# Fitting a minibinder to a YlbF family regulator

A helical surface that mixes oily and charged side chains poses a chemical problem: a binder must cover the hydrophobic patches without stranding polar groups away from water. Here that surface belongs to a YlbF family regulator from Mycoplasmatota, and the binder has 65 residues and two helices.

Target: MKPLSKIEELLALFDDSDLIKRYHKFEETINGDKELLKRLAQMKALQRQLVNAKAIHKKNAIEQFQNEYDVMRHDIENNPLVETYLDLQNELNDILIEVKEIIETEINKELSKYNFVSEK

Starting binder: MSRRSFLDRFIGFRFLLRAFIDLLRYAIEFLEENPDNPEARKEALEKIMERLKEMDEIMKALDEE

Co-folded model of the target and the binder:
């Protein structure tokens, strides 16, 4: 049996899973949505303005930029496409942690072969 | 138990996922190309483990914000 074959199997299953395929499809849809991308860029600009306003302690500017950000965030969060995308991210994050642990175990097994023969 | 901020989650997670998958593909391809060089294999596996631990630390740090 070839070394690291379990990692190859996991990667293939991960790439072929319905969950990862759905995530990539929604990712493509979001990247093609020019209006959504424009609004995200506007939110990022507001975030930078808010950081700057906090740094110089401008209370009224902080309040205004925070309020504008929250309104845009609420509007974007209620987009069903965005909601589904974030839900998929949460599911993937849970799976990714589990897969990462399995892969680390397999790599450690492989590394033990070299530590016994050539300890450095 | 709070999730990351909306903007950080929306923009950042996909790059982490892609970097994770790309790292594993690189690891498999490199180790298959260099099966008879034990020092290169050990070094590559150690680098992969280091990168996986960096990604874990990033995921945990972002979840705690």
């Amino acid at each position: 049996m070839k070394p690291l074959s379990k990692i190859e199997e996991l990667l293939a299953l991960f790439d072929d899973s319905d969950l990862i395929k759905r995530y990539h499809k929604f990712e493509e849809t979001i990247n093609g949505d020019k209006e959504l991308l424009k609004r995200l860029a506007q939110m990022k600009a507001l975030q930078r303005q808010l950081v700057n306003a906090k740094a110089i302690h401008k209370k009224n500017a902080i309040e205004q930029f925070q309020n504008e950000y929250d309104v845009m965030r609420h509007d974007i969060e209620n987009n069903p496409l965005v909601e589904t995308y974030l839900d998929l991210q949460n599911e993937l994050n849970d799976i990714l942690i589990e897969v990462k642990e399995i892969i680390e175990t397999e790599i450690n097994k492989e590394l033990s072969k070299y530590n016994f023969v050539s300890e450095k | 138990m709070s999730r990351r901020s909306f903007l950080d989650r929306f923009i950042g997670f996909r790059f982490l996922l892609r970097a994770f998958i790309d790292l594993l593909r690189y690891a498999i391809e490199f180790l298959e190309e260099n099966p008879d060089n034990p020092e290169a294999r050990k070094e590559a596996l150690e680098k992969i483990m280091e990168r996986l631990k960096e990604m874990d630390e990033i995921m945990k740090a972002l979840d705690e914000e």

All structures and binding outcomes here are computed, not measured. Each trial mutates the current lead, the best binder so far. Target residues are marked as such; all others are the binder's.

## Proline in place of Ser2, methionine in place of Phe13, glycine in place of Leu45

Q: Is predicted binding preserved, improved or reduced following these mutations?

A: Improved, and all three carry forward. Phe13 lay against target Tyr23, Gln89, Leu92 and Asn93; Met13 keeps only Gln89. Gly45 gives up most of leucine's contact with target Ile107, Glu110 and Leu111. The binder shifts, but these local losses do not explain the gain.

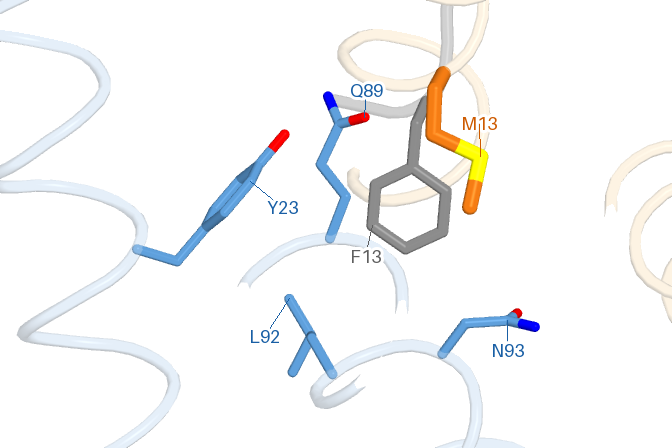
Methionine (orange) in place of Phe13 (gray), with target Tyr23, Gln89, Leu92 and Asn93 (blue). Here and below, any dashes link polar atoms that lie close in one sampled model; some don't hold up in repeat predictions, and the text doesn't count them.

## Glutamine in place of Phe10, tyrosine in place of Met55, glutamate in place of Asp63

Q: Does this variant enhance binding?

A: Yes, it enhances predicted binding and becomes the current lead. As the binder repositions, Gln10 trades a hydrophobic patch around target Ile30 for hydrogen bonds to target Asn31 and Tyr85, while Phe6 moves onto that patch. This exchange may help, though no mutation is isolated. Tyr55 makes no lasting contact, and Glu63 sits near the like-charged target Asp94.

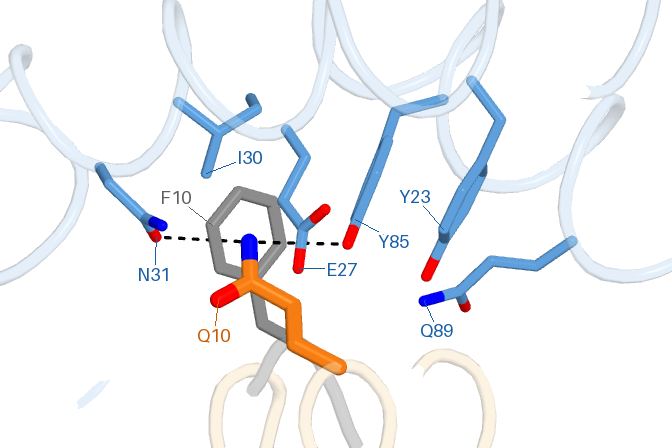
Glutamine in place of Phe10, with target Ile30, Asn31 and Tyr85.

## Alanine in place of Met59

Q: May I ask whether this is bad news for binding?

A: Yes, the prediction is very bad news. Met59 rested on target Asn93, Leu96, Ile97 and Lys100. Alanine probably cannot span that surface, and no reliable bound arrangement emerges.

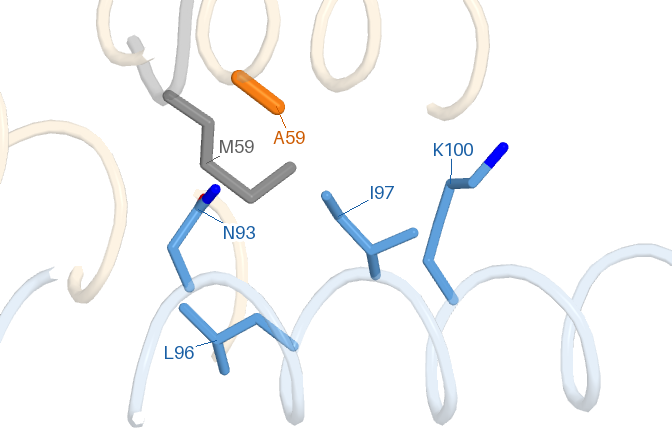
Alanine in place of Met59, with target Asn93, Leu96, Ile97 and Lys100.

## Serine in place of Met1, lysine in place of Arg3 and Arg25

Q: Could you tell me how binding shifts, if at all?

A: It is predicted to shift downward. Positions 1 and 3 have no stable partner before or after. Lys25 meets target Phe14 instead of Leu11, and the displaced binder loses Arg9's hydrogen bond to target Gln89. No single mutation can be blamed.

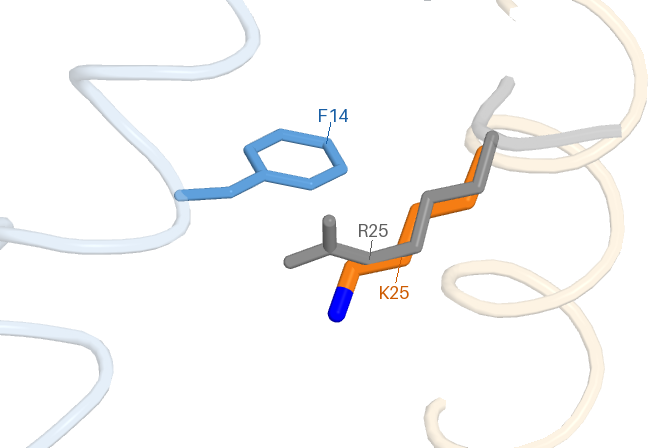
Lysine in place of Arg25, with target Phe14.

## Glutamate in place of Arg25

Q: How would this change the interaction?

A: It is expected to weaken it greatly. Arginine's contact with target Leu11 disappears, as do hydrogen bonds from Arg9 and Gln10. A negative charge may suit this spot poorly, since Arg25 initially paired with target Asp15.

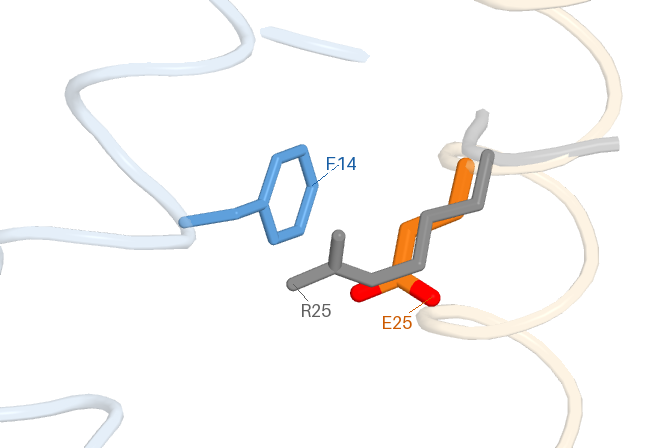
Glutamate in place of Arg25, with target Phe14.

## Tyrosine in place of Ser5

Q: Is predicted binding preserved, improved or reduced?

A: Greatly reduced. Ser5 grazed target Lys44, and tyrosine finds no partner. Farther away, Phe20 loses target Ile103 and Leu24 loses target Leu10, for no evident local reason.

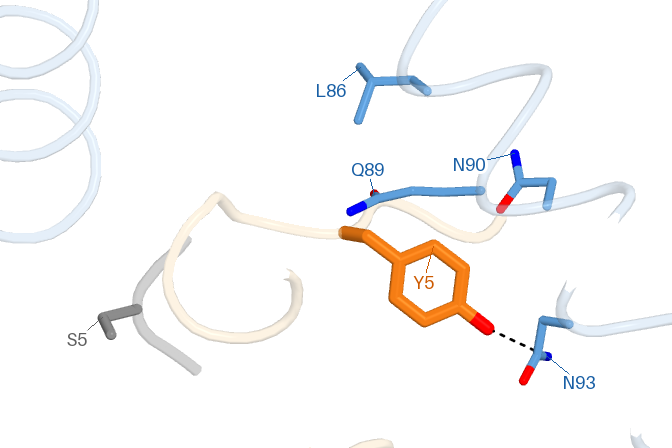
Tyrosine in place of Ser5, with target Leu86, Gln89, Asn90 and Asn93.

## Methionine in place of Leu52

Q: Does this mutation enhance binding?

A: No, it sharply reduces modelled binding. Methionine keeps leucine's partners, target Lys100, Ile103 and Glu104, but the binder moves and Asp8 loses its salt bridge to target Lys44. Leucine's branched shape may seat the helix better.

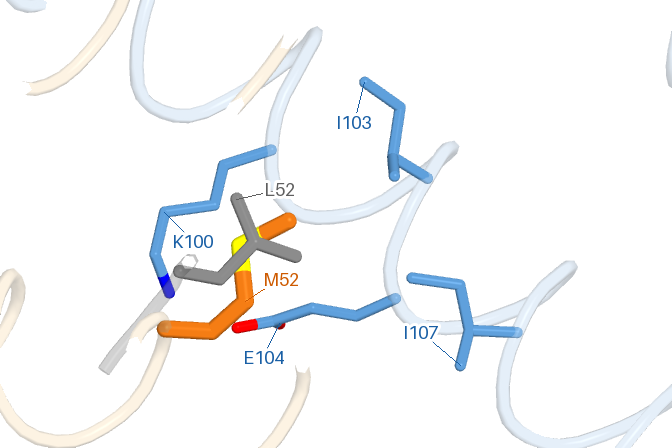
Methionine in place of Leu52, with target Lys100, Ile103 and Glu104.

## Leucine in place of Phe20

Q: Is this bad news for binding?

A: Yes, predicted binding falls. The ring reached target Phe14, Leu96, Val99, Lys100 and Ile103. Leucine reaches only Leu96, apparently leaving this hydrophobic surface underfilled.

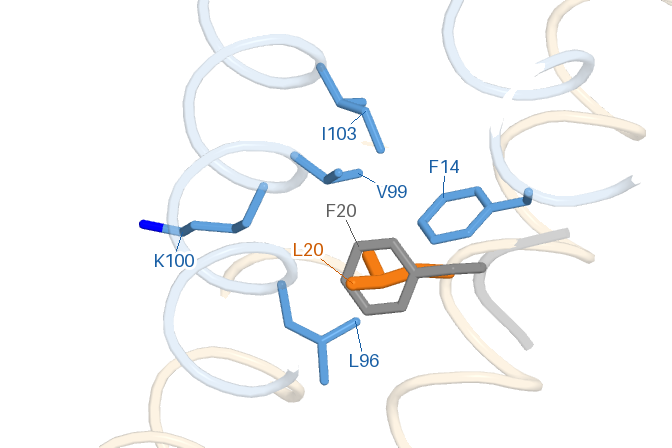
Leucine in place of Phe20, with target Phe14, Leu96 and Ile103.

## Tyrosine in place of Phe20, proline in place of Ile28, aspartate in place of Glu63

Q: How does binding shift, if at all, with this variant?

A: Computed binding shifts downward. Tyr20 retains only target Leu96 and Lys100, Pro28 leaves target Ile7, Glu8 and Leu11 for Leu4, and Asp63 gains a hydrogen bond to target Asn93. A hydroxyl in oily surroundings or a proline within a helix could each be costly.

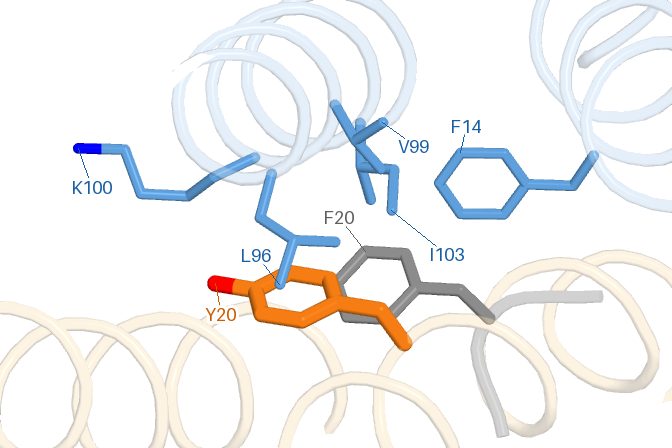
Tyrosine in place of Phe20, with target Phe14, Leu96 and Lys100.

## Aspartate in place of Ser5

Q: How would this change the interaction?

A: It is predicted to strengthen it, and Asp5 joins the current lead. Serine's glancing contact with target Lys44 gives way to no persistent contact. Longer-range attraction to that lysine is possible, but the contacts leave the gain unexplained.

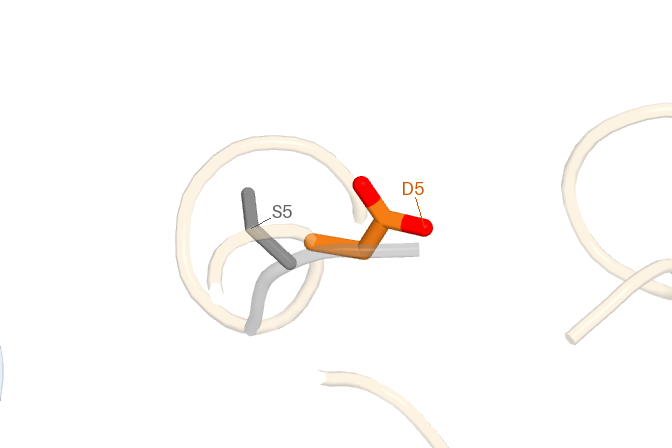
Aspartate in place of Ser5, with no target residue close enough to draw.

## Tyrosine in place of Arg14, phenylalanine in place of Leu52, glutamine in place of Leu62

Q: Is predicted binding preserved, improved or reduced?

A: Severely reduced. Tyr14 gains target Tyr23 and His24 but forfeits the salt bridge to target Glu27. Phe52 keeps leucine's partners, while Gln62 leaves target Asn93. Lost charge pairing or added bulk could underlie the binder's altered position.

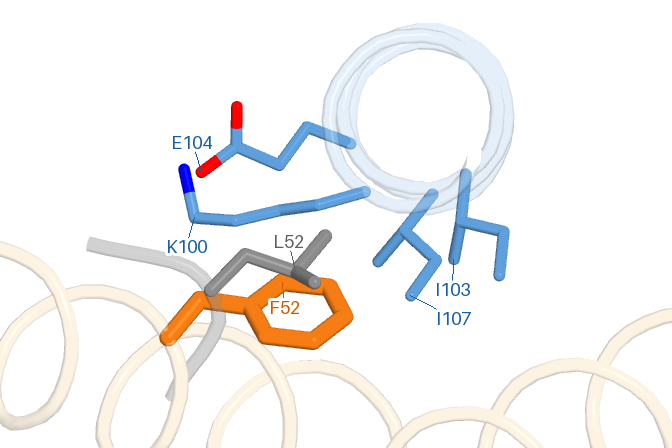
Phenylalanine in place of Leu52, with target Lys100, Ile103 and Glu104.

## Leucine in place of Phe6, tryptophan in place of Leu17, glutamate in place of Ala27

Q: Does this combination enhance binding?

A: No, predicted binding drops steeply. Of target Ile30, Leu40, Val82, Tyr85 and Leu86, position 6 keeps only the last. Trp17 swaps target Ile20 and Tyr23 for Phe14, and Glu27 loses target Ile7. Each could disturb the hydrophobic fit.

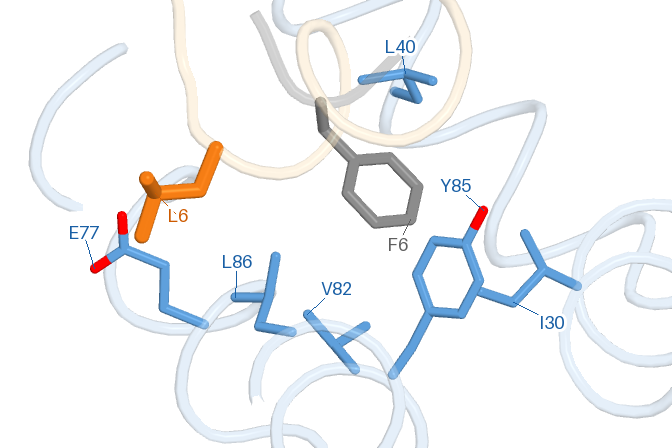
Leucine in place of Phe6, with target Ile30, Leu40, Tyr85 and Leu86.

## Lysine in place of Gly45, glutamate in place of Asp56, tyrosine in place of Leu62

Q: May I ask whether these mutations are bad news?

A: Yes, predicted binding is far worse. Previously Gly45 skimmed target Ile107 and Leu111, Asp56 paired with target Lys100, and Leu62 touched target Asn93. The variant cannot be placed with confidence, so the cause remains open.

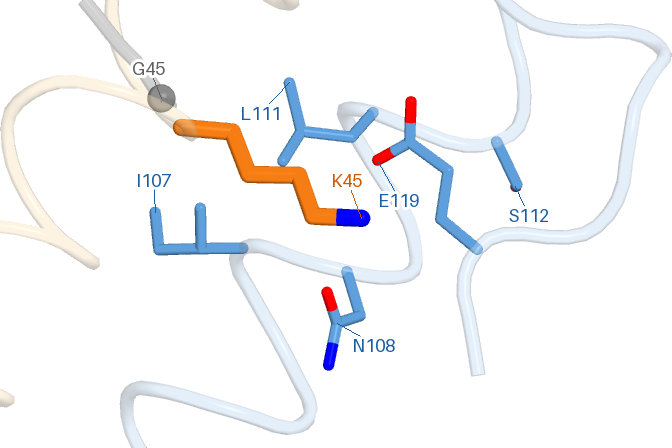
Lysine in place of Gly45, overlaid on the earlier complex with target Ile107 and Leu111.

## Methionine in place of Arg4, valine in place of Glu46, tryptophan in place of Met49

Q: Could you tell me how binding shifts here?

A: Downward, in the prediction. Trp49 abandons target Glu104 and Ile107 for Phe116, Ser118 and Lys120, and Val46 also reaches target Phe116. Position 4 stays unengaged. The target's tail may be a poor substitute for its helix.

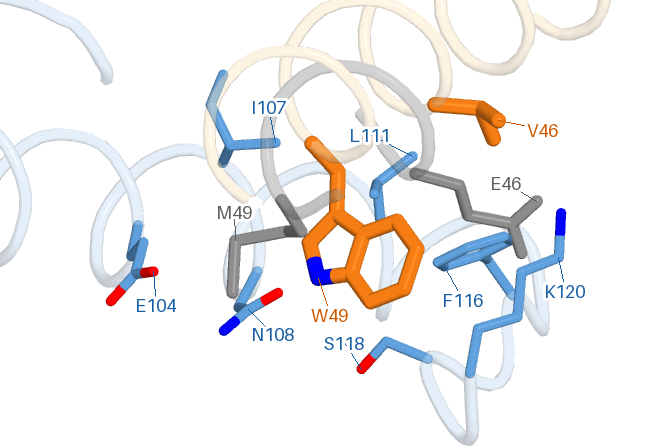
Tryptophan in place of Met49 and valine in place of Glu46, with target Glu104, Ile107 and Phe116.

## Alanine in place of Arg4

Q: How would this change the interaction?

A: It is expected to strengthen it, and Ala4 enters the current lead. Where arginine had no fixed partner, alanine nestles against target Met43, Arg73 and Glu77, its backbone hydrogen bonding to the last. Neighbouring Arg3 also engages. A small, uncharged side chain probably lets the loop approach target Arg73.

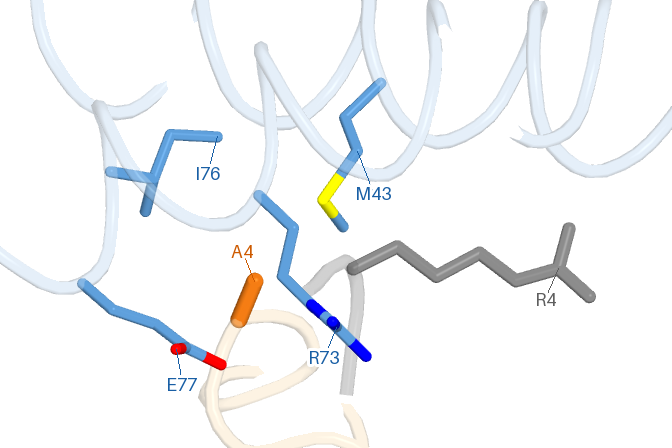
Alanine in place of Arg4, with target Met43, Arg73 and Glu77.

## Threonine in place of Asp5

Q: Is predicted binding preserved, improved or reduced?

A: Greatly reduced. In the current lead, Asp5 now forms a salt bridge with target Lys44. Neutral threonine cannot, and Arg3 and Ala4 also lose contacts, suggesting that the charge pair steadies the loop.

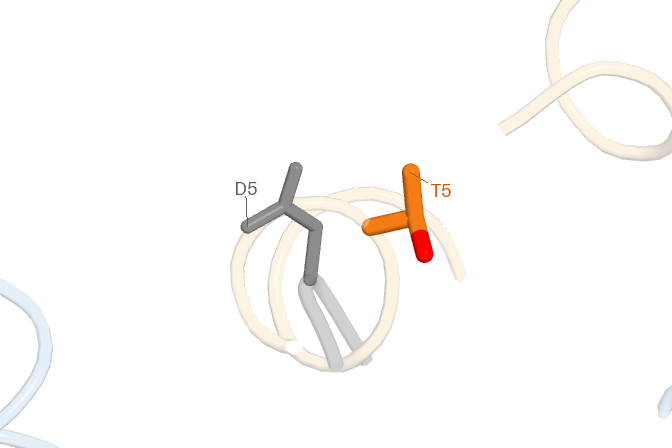
Threonine in place of Asp5, with no target residue close enough to draw.

## Lysine in place of Arg3, alanine in place of Leu31, glutamate in place of Asp56

Q: Does this variant enhance binding?

A: No, it reduces computed binding. Lys3 loses arginine's hold on target Glu77, Leu86 and Asp87. Ala31 sheds only faint contacts, while Glu56 still touches target Lys100 but without the salt bridge.

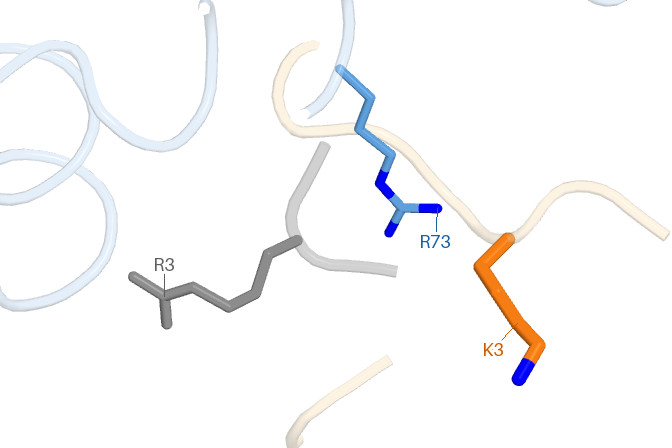
Lysine in place of Arg3, with target Arg73.

## Lysine in place of Arg3

Q: Is this mutation alone bad news?

A: Yes, predicted binding falls. The salt bridge to target Asp87 goes, lysine sits near the positive target Arg73, and Ala4 loses contacts. Since the charge is unchanged, arginine's reach and broad guanidinium group probably matter.

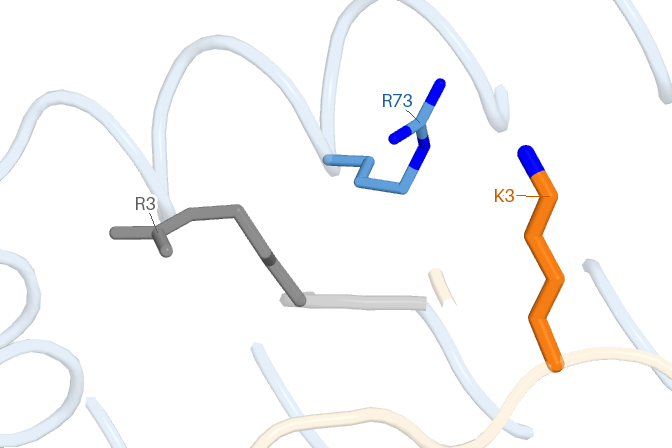
Lysine alone in place of Arg3, with target Arg73.

## What this target wants

The best design is the one that introduces Ala4, and it also carries Pro2, Asp5, Gln10, Met13, Gly45, Tyr55 and Glu63. It is predicted to bind far better than the start, with a confidently modelled interface.

Final binder: MPRADFLDRQIGMRFLLRAFIDLLRYAIEFLEENPDNPEARKEAGEKIMERLKEYDEIMKALEEE

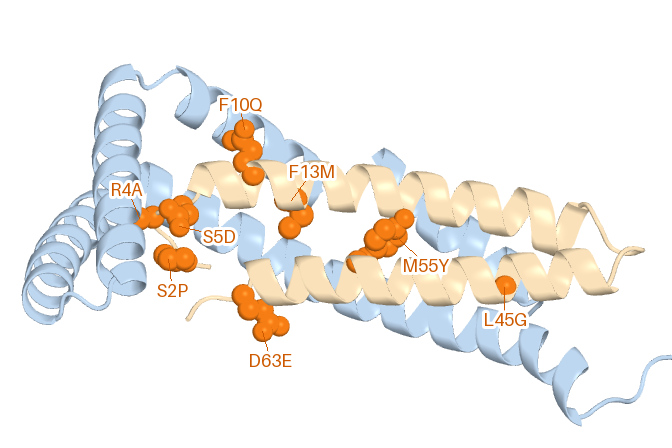
The final complex, with the target pale blue, the binder pale orange and mutated side chains as orange spheres.

The predictions favor a closely fitted hydrophobic core: phenylalanine at 20 between target Phe14 and Ile103, branched leucine at 52 beside target Ile103, and long methionine at 59 over target Leu96 and Ile97. Aromatic Phe6 fills the patch around target Leu40, although no trial isolates it.

Around this core, they favor arginine at 3 facing target Asp87, a small residue at 4, aspartate at 5 facing target Lys44, and arginine at 25. Gln10's hydrogen bonds and the salt bridges from Arg14 and Asp56 to target Glu27 and Lys100 look useful, on evidence from combined mutations only.

They disfavor shrinking positions 20 or 59, an acid at 25, and tyrosine or threonine at 5. Even conservative swaps, such as lysine at 3 or methionine at 52, weaken predicted binding.